The target is a phosphoesterase.

Target sequence: MLIGIMSDSHDNLDNIEKAVNIFNQRKVDIVLHAGDLVSPFTANEFEKLKAKFIGVFGNNDGDKPFLIRRFKDIGELHDDPFTFEIDGKKVVLMHAPKFLDELLEDKRYDIVIYGHTHKVDVRKGTSLVINPGECGGWLYGKSTVAILDTKTLNPEIIDL

Starting minibinder: MSKRAKRLLKIYLKHYEFFKDEDYTEEEQKEIFKTSARSMRVKLSDRQLDKVFEEFVKEVEKLQ

Every complex described here was modeled, and every binding outcome is a prediction rather than a measurement.

## Trial 1: R7L, E17L, Y24R

In the binder's first helix, R7 rested against target W138 and E17 grazed target N44, while Y24, in the following loop, lay on target F66. Relative to the starting design, R7L, E17L and Y24R together made a poorer predicted binder. The variant could not be docked with confidence, so no single edit can be blamed. The starting design remained the current lead.

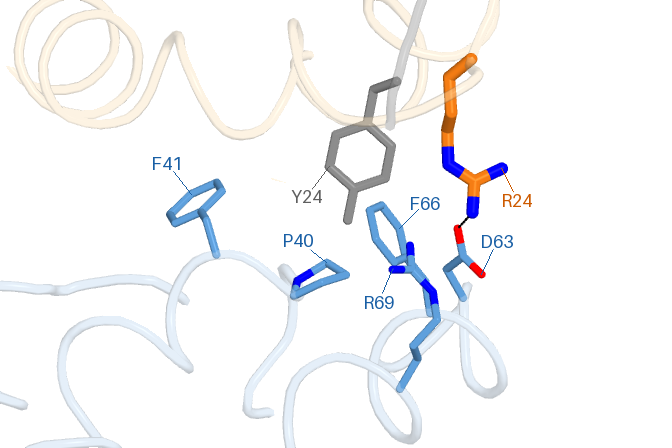
Y24R near target P40, F41, D63, F66 and R69, with the old side chain in gray, the new one in orange and target residues in blue. Each close-up shows one of several predicted models, with close polar atoms joined by dashes; the description keeps to bonds found in a majority of the models.

## Trial 2: H15A

Binder H15, on helix 1, touched target L13 and hydrogen-bonded to target D14 and E45. With H15A, predicted affinity was neither raised nor lowered. The alanine met target F41, and binder K14 picked up target L13, so new packing may have offset the lost hydrogen bonds. The edit was not kept.

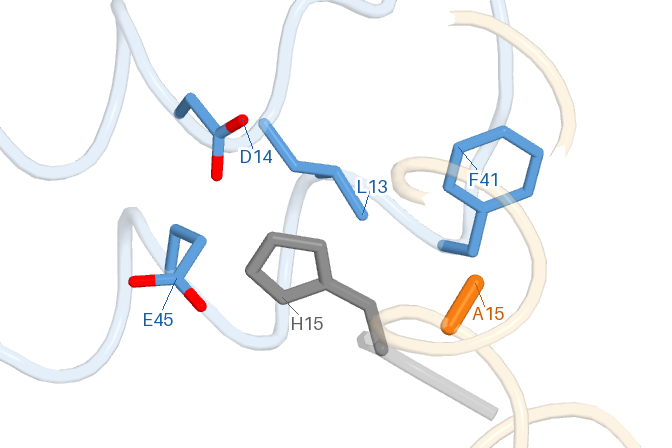
H15A with target L13, D14, F41 and E45.

## Trial 3: R41F

Binder R41, in the loop after helix 2, only brushed target H10, H118, W138 and L139. R41F was predicted to be favorable. The phenylalanine settled against those same residues, probably because a flat, nonpolar ring suits this largely aromatic patch more than a flexible, charged chain does. The variant became the current lead.

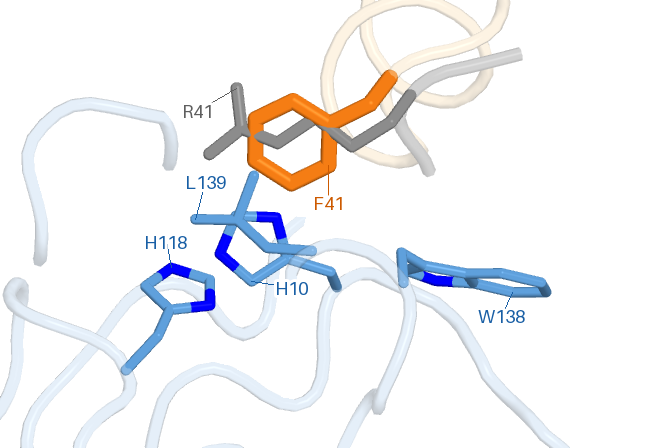
R41F with target H10, H118, W138 and L139.

## Trial 4: E61K

Binder E61, on helix 3, had no lasting contact with the target. Benchmarked against the current lead, the E61K variant ranked equally for predicted binding. The lysine also stayed clear, though binder E22 gained a contact with target R70. The charge reversal was probably too remote to matter, and it was dropped.

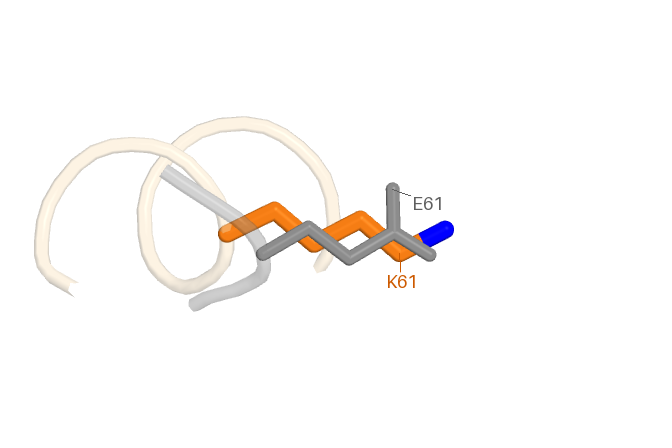
E61K, with no target residue close enough to draw.

## Trial 5: F56Y

Binder F56 also sat on helix 3, off the interface. F56Y, which adds a hydroxyl to the ring, made a poorer predicted binder than the current lead. The tyrosine did not reach the target, but target F41 lost contact with binder S36 and gained it with binder Y24. Any effect was presumably indirect, and the edit was discarded.

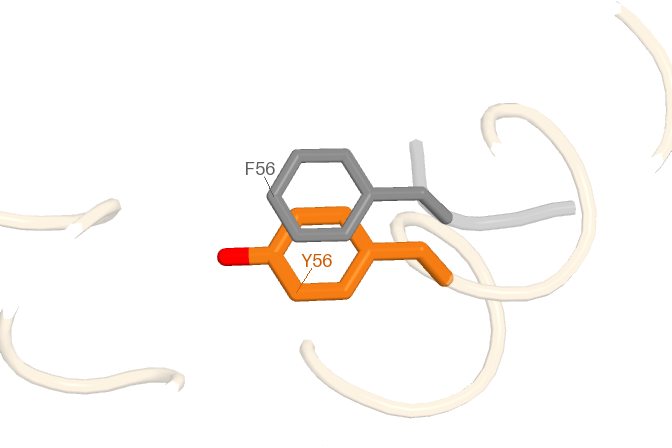
F56Y, with no target residue in drawing range.

## Trial 6: L13I, I32T, E61K

Binder I32, on helix 2, leaned on target F41 and F66, whereas binder L13 and E61 made no regular contact. Combining L13I, I32T and E61K lowered predicted affinity. T32 held on to target F41 but lost F66, and the other two positions stayed off the target. That lost packing may have contributed, though L13I could also have mattered. None was kept.

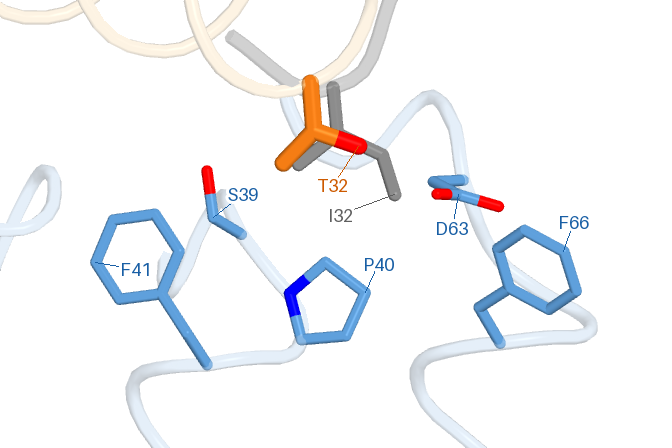
I32T with target S39, P40, F41, D63 and F66.

## Trial 7: I32V

I32V trimmed one carbon from the binder isoleucine that touched target F41 and F66. The prediction was unfavorable. Valine lost both rings and only skimmed target S39, suggesting that this design relied on the isoleucine's reach. The current lead stood.

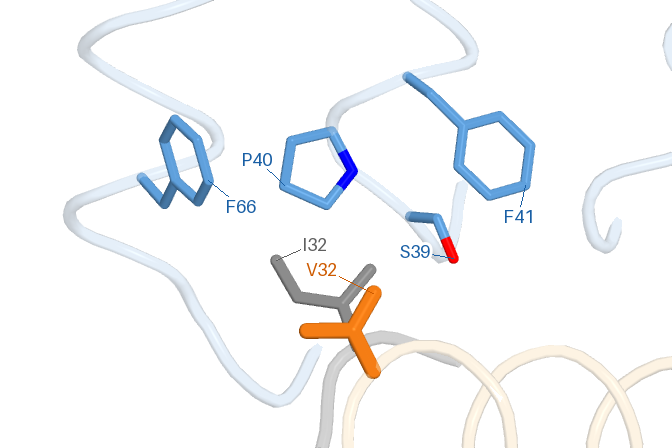
I32V with target S39, P40, F41 and F66.

## Trial 8: F19E

Binder F19, on helix 1, sat against target F41. The F19E variant ranked below the current lead for predicted binding. Glutamate made no lasting contact, and binder F18 and S36 lost target N44 and F41, respectively. Binder I11 and Y12 found new contacts around target L13, but a charged group was likely a poor substitute for ring-to-ring packing. F19 was retained.

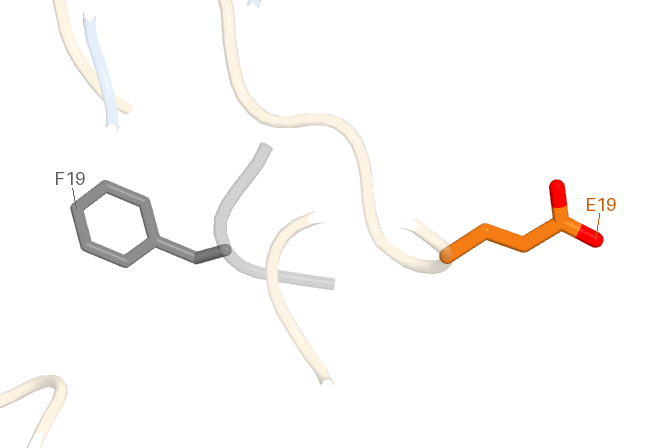
F19E, with the old binder laid onto the new pose and no target residue close enough to draw.

## Trial 9: R4L, E31R, V57L

Binder R4, E31 and V57 sat on helices 1, 2 and 3, none in regular contact with the target. R4L, E31R and V57L together made a far better predicted binder than the current lead. R31 formed a salt bridge with target D63, and binder E22 reached target R70. Swapping an acid for a base near an aspartate is a plausible source of the gain, but the leucines, though off the target, may have steadied the binder's helices. All three edits were carried forward.

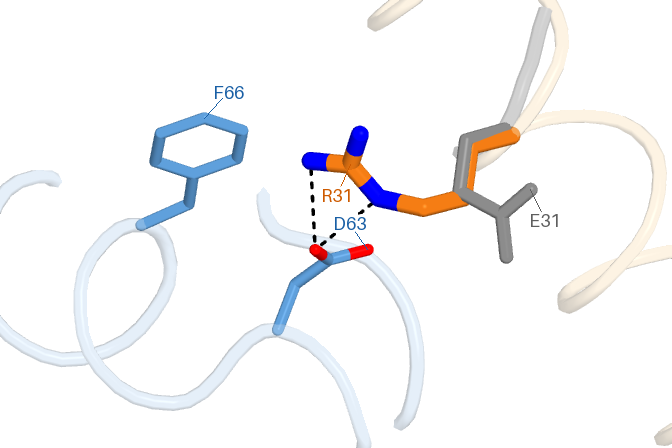
E31R with target D63 and F66.

## Trial 10: R7K, H15A, E17K, I32T

In the current lead, binder H15 touched target L13 and hydrogen-bonded to target D14, and binder I32 lay against target P40, F41 and F66. Binder R7 and E17 had no consistent partners. With R7K, H15A, E17K and I32T, predicted affinity rose.

The binder shifted on the target. K7 met target W138, A15 and T32 met target F41, and K17 stayed free. Binder I11 and K14 gained target L13, binder F18 traded target L13 and E45 for P40, and binder E22 lost its packing against target R70. H15A had been neutral alone and I32T had been part of a losing set, so the benefit may belong to the new pose as a whole. This variant became the current lead.

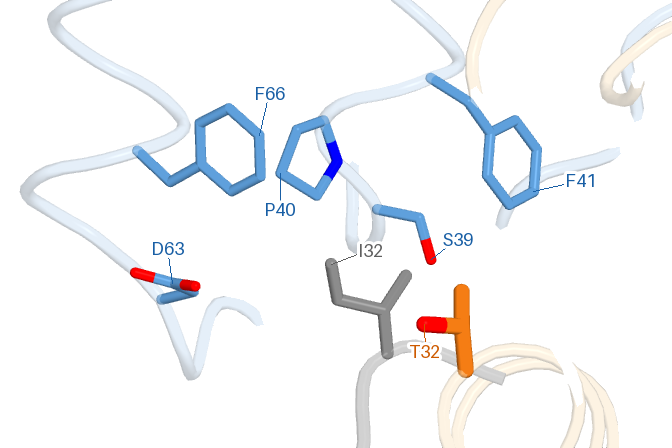
I32T with target S39, P40, F41, D63 and F66.

## Trial 11: L8A

Binder L8 lay on helix 1 without engaging the target. L8A was predicted to be unfavorable. The alanine made no contact either, while binder L4 gained target W138 and binder S39 lost target N60. The leucine may have supported the binder's own fold, which the interface contacts cannot establish. It stayed.

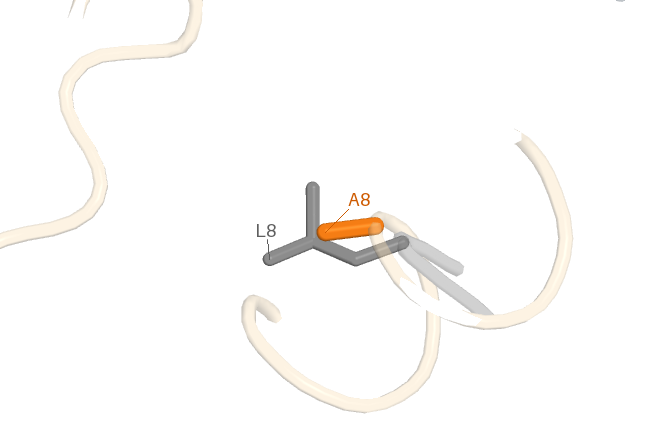
L8A, with no target residue near enough to draw.

## Trial 12: I11W, Y24D, M40I, F41D

Binder I11 touched target L13 and W138, and binder Y24 touched target F66. Binder M40, on helix 2, met target D11 and W138, and binder F41 met target H10, H118 and L139. The variant with I11W, Y24D, M40I and F41D ranked far below the current lead for predicted binding. No reliable pose emerged. Replacing two interface rings with aspartates probably cost nonpolar packing, though the bulky tryptophan or branched isoleucine could also have fitted badly. All were discarded.

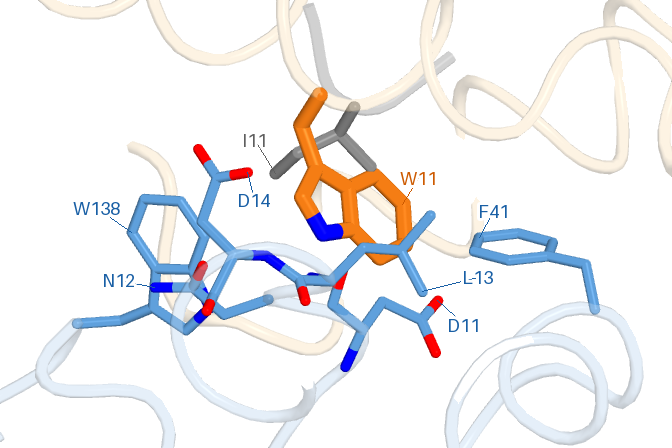
I11W, with the variant laid onto the earlier design's pose, near target D11, N12, L13, D14, F41 and W138.

## Trial 13: E22K, T32L, M40F

Binder E22, on helix 1, touched target F66 and formed salt bridges with target R69 and R70. Binder T32 met target F41, and binder M40 met target D11 and W138. E22K, T32L and M40F made a far poorer predicted binder than the current lead.

K22 lost the salt bridges and barely reached target R70. L32 moved to target P40 and F66, F40 added target H10, and binder S39 gained a hydrogen bond to that histidine. Putting a positive charge beside two arginines is the likeliest problem, although it was not tested alone. Nothing was kept.

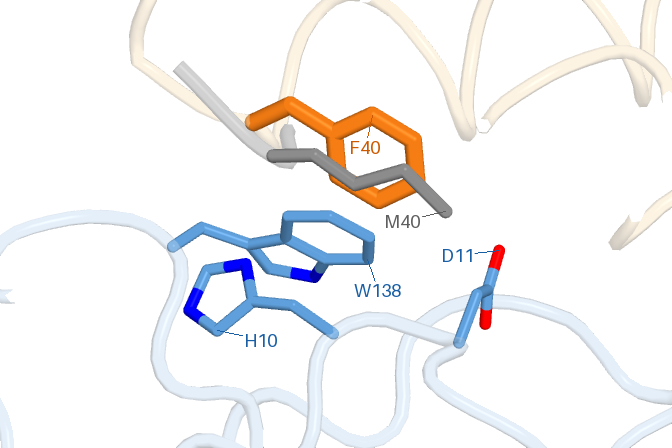
M40F with target H10, D11 and W138.

## Trial 14: R47K

Binder R47, on helix 3, had no stable target contact. R47K left predicted affinity about where it was. The lysine kept the positive charge and also stayed off the target, which probably explains the tolerance. The current lead was unchanged.

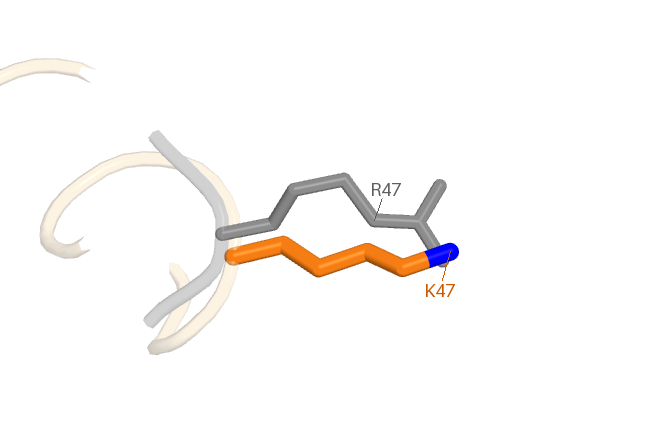
R47K, with no target residue close enough to draw.

## Trial 15: F18H, F19V, S36M, F41Y

Binder F18, on helix 1, nestled among target P40, F41, N44, F66 and R70, and binder F19 also touched target F41. Binder S36, on helix 2, hydrogen-bonded to target D11, and binder F41 met target H10, H118 and L139. The prediction for F18H, F19V, S36M and F41Y was strongly unfavorable.

The pose moved. H18 retained only target N44, while V19 still touched target F41. M36 exchanged the hydrogen bond for packing against target D11, S39 and F41, and Y41 met target H10 and W138 but lost H118 and L139. Binder E22 also lost its salt bridge to target R69. New hydrogen bonds from binder A15's backbone and Y24 apparently did not compensate for these losses. The set was dropped.

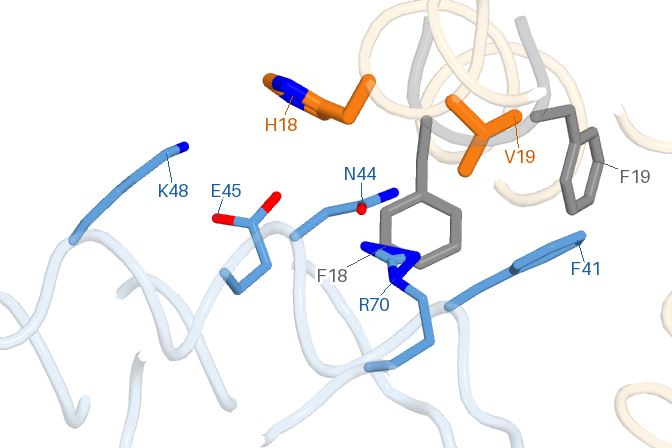
F18H and F19V, with the old binder laid onto the new pose, near target F41, N44, E45, K48 and R70.

## Trial 16: F56Y

F56Y returned in the current lead, where binder F56 still sat away from the target. This time the variant ranked about equally for predicted binding. The tyrosine again made no lasting contact, so the interface does not explain the difference from trial 5. The edit was not adopted.

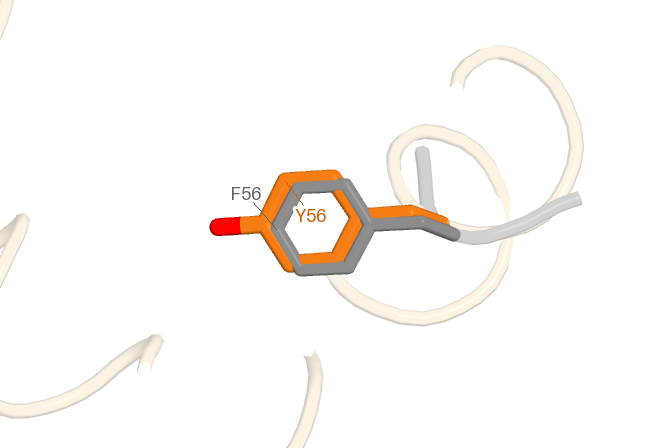
F56Y, with no target residue in drawing range.

## Trial 17: I11L, K14R, M40Q

Binder I11 touched target L13 and W138, and binder M40 touched target D11 and W138. Binder K14, on helix 1, lay along target L13 and formed salt bridges with target D14 and E17. I11L, K14R and M40Q made a poorer predicted binder than the current lead.

L11 traded target L13 for N12, and R14 added a salt bridge to target E45. Q40 left target D11, kept W138 and hydrogen-bonded to the backbone of target H10. The added polar contacts may not have repaid the lost packing, and the edits were set aside.

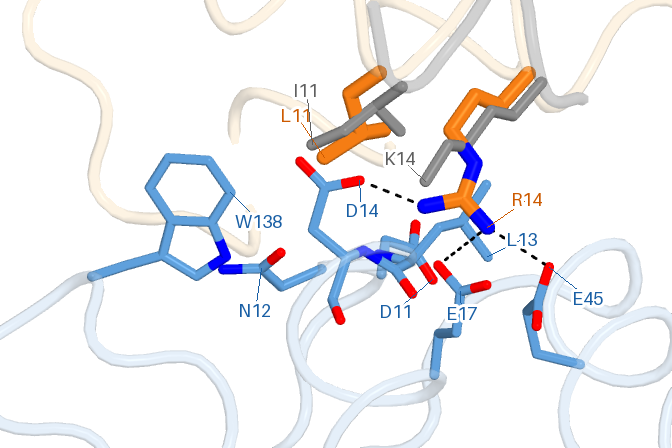
K14R and I11L with target D11, N12, L13, D14, E17, E45 and W138.

## Trial 18: K7V, I11F, K14E, F19V

Along binder helix 1, K7 touched target W138, I11 touched target L13 and W138, K14 paired with target D14 and E17, and F19 met target F41. With K7V, I11F, K14E and F19V, predicted affinity fell sharply.

V7 and E14 lost their contacts, F11 only grazed target D11, and V19 kept target F41. Binder F18 also lost target P40 and F66. Repulsion between binder E14 and the target's acids could have loosened the helix, as could a poor fit of the larger F11. None was kept.

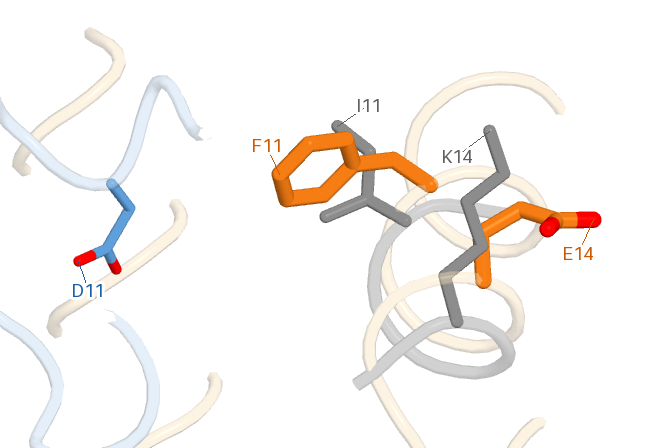
I11F and K14E, with the old binder laid onto the new pose, near target D11.

## What this target wants

The best design overall came from trial 10. It carried R4L, R7K, H15A, E17K, E31R, I32T, R41F and V57L, and was predicted to bind far better than the start, with a confidently modeled interface.

Final sequence: MSKLAKKLLKIYLKAYKFFKDEDYTEEEQKRTFKTSARSMFVKLSDRQLDKVFEEFLKEVEKLQ

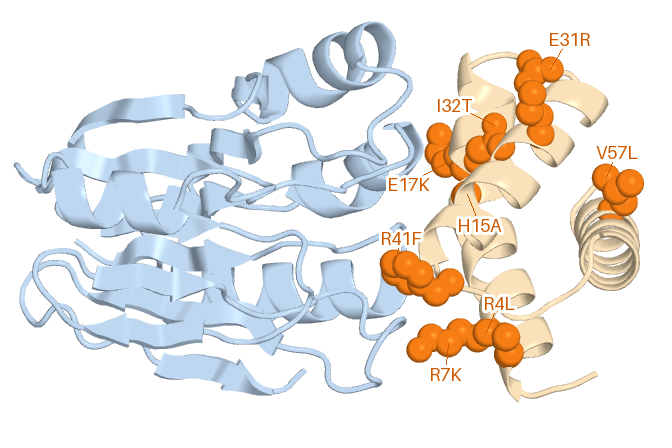
The final complex, with the target in pale blue, the binder in pale orange and side chains that differ from the start as orange spheres.

The predictions favor nonpolar packing on two aromatic patches of the target. Around target F41 and F66, keep the rings of binder F18, F19 and Y24. At target H10, H118 and L139, they favor phenylalanine at binder position 41, the only edit that helped on its own, with binder I11 and M40 covering nearby target W138. Binder position 32 depended on context: isoleucine beat valine early on, yet threonine served in the final pose.

The favored designs also matched the target's charges, with binder K10 and K14 facing target D14, K14 also reaching target E17, and binder E22 facing target R69 and R70. Binder S36 and S39 supplied hydrogen bonds to target D11 and H10. Binder R31 arrived with the largest gain, though its salt bridge to target D63 was not a steady feature of the final model.

The predictions argue against acids in place of the interface rings, charge reversals at binder positions 14 and 22, and bulky rings at position 11, although most of that evidence came from combined edits. They also favor keeping binder L8, which mattered without touching the target.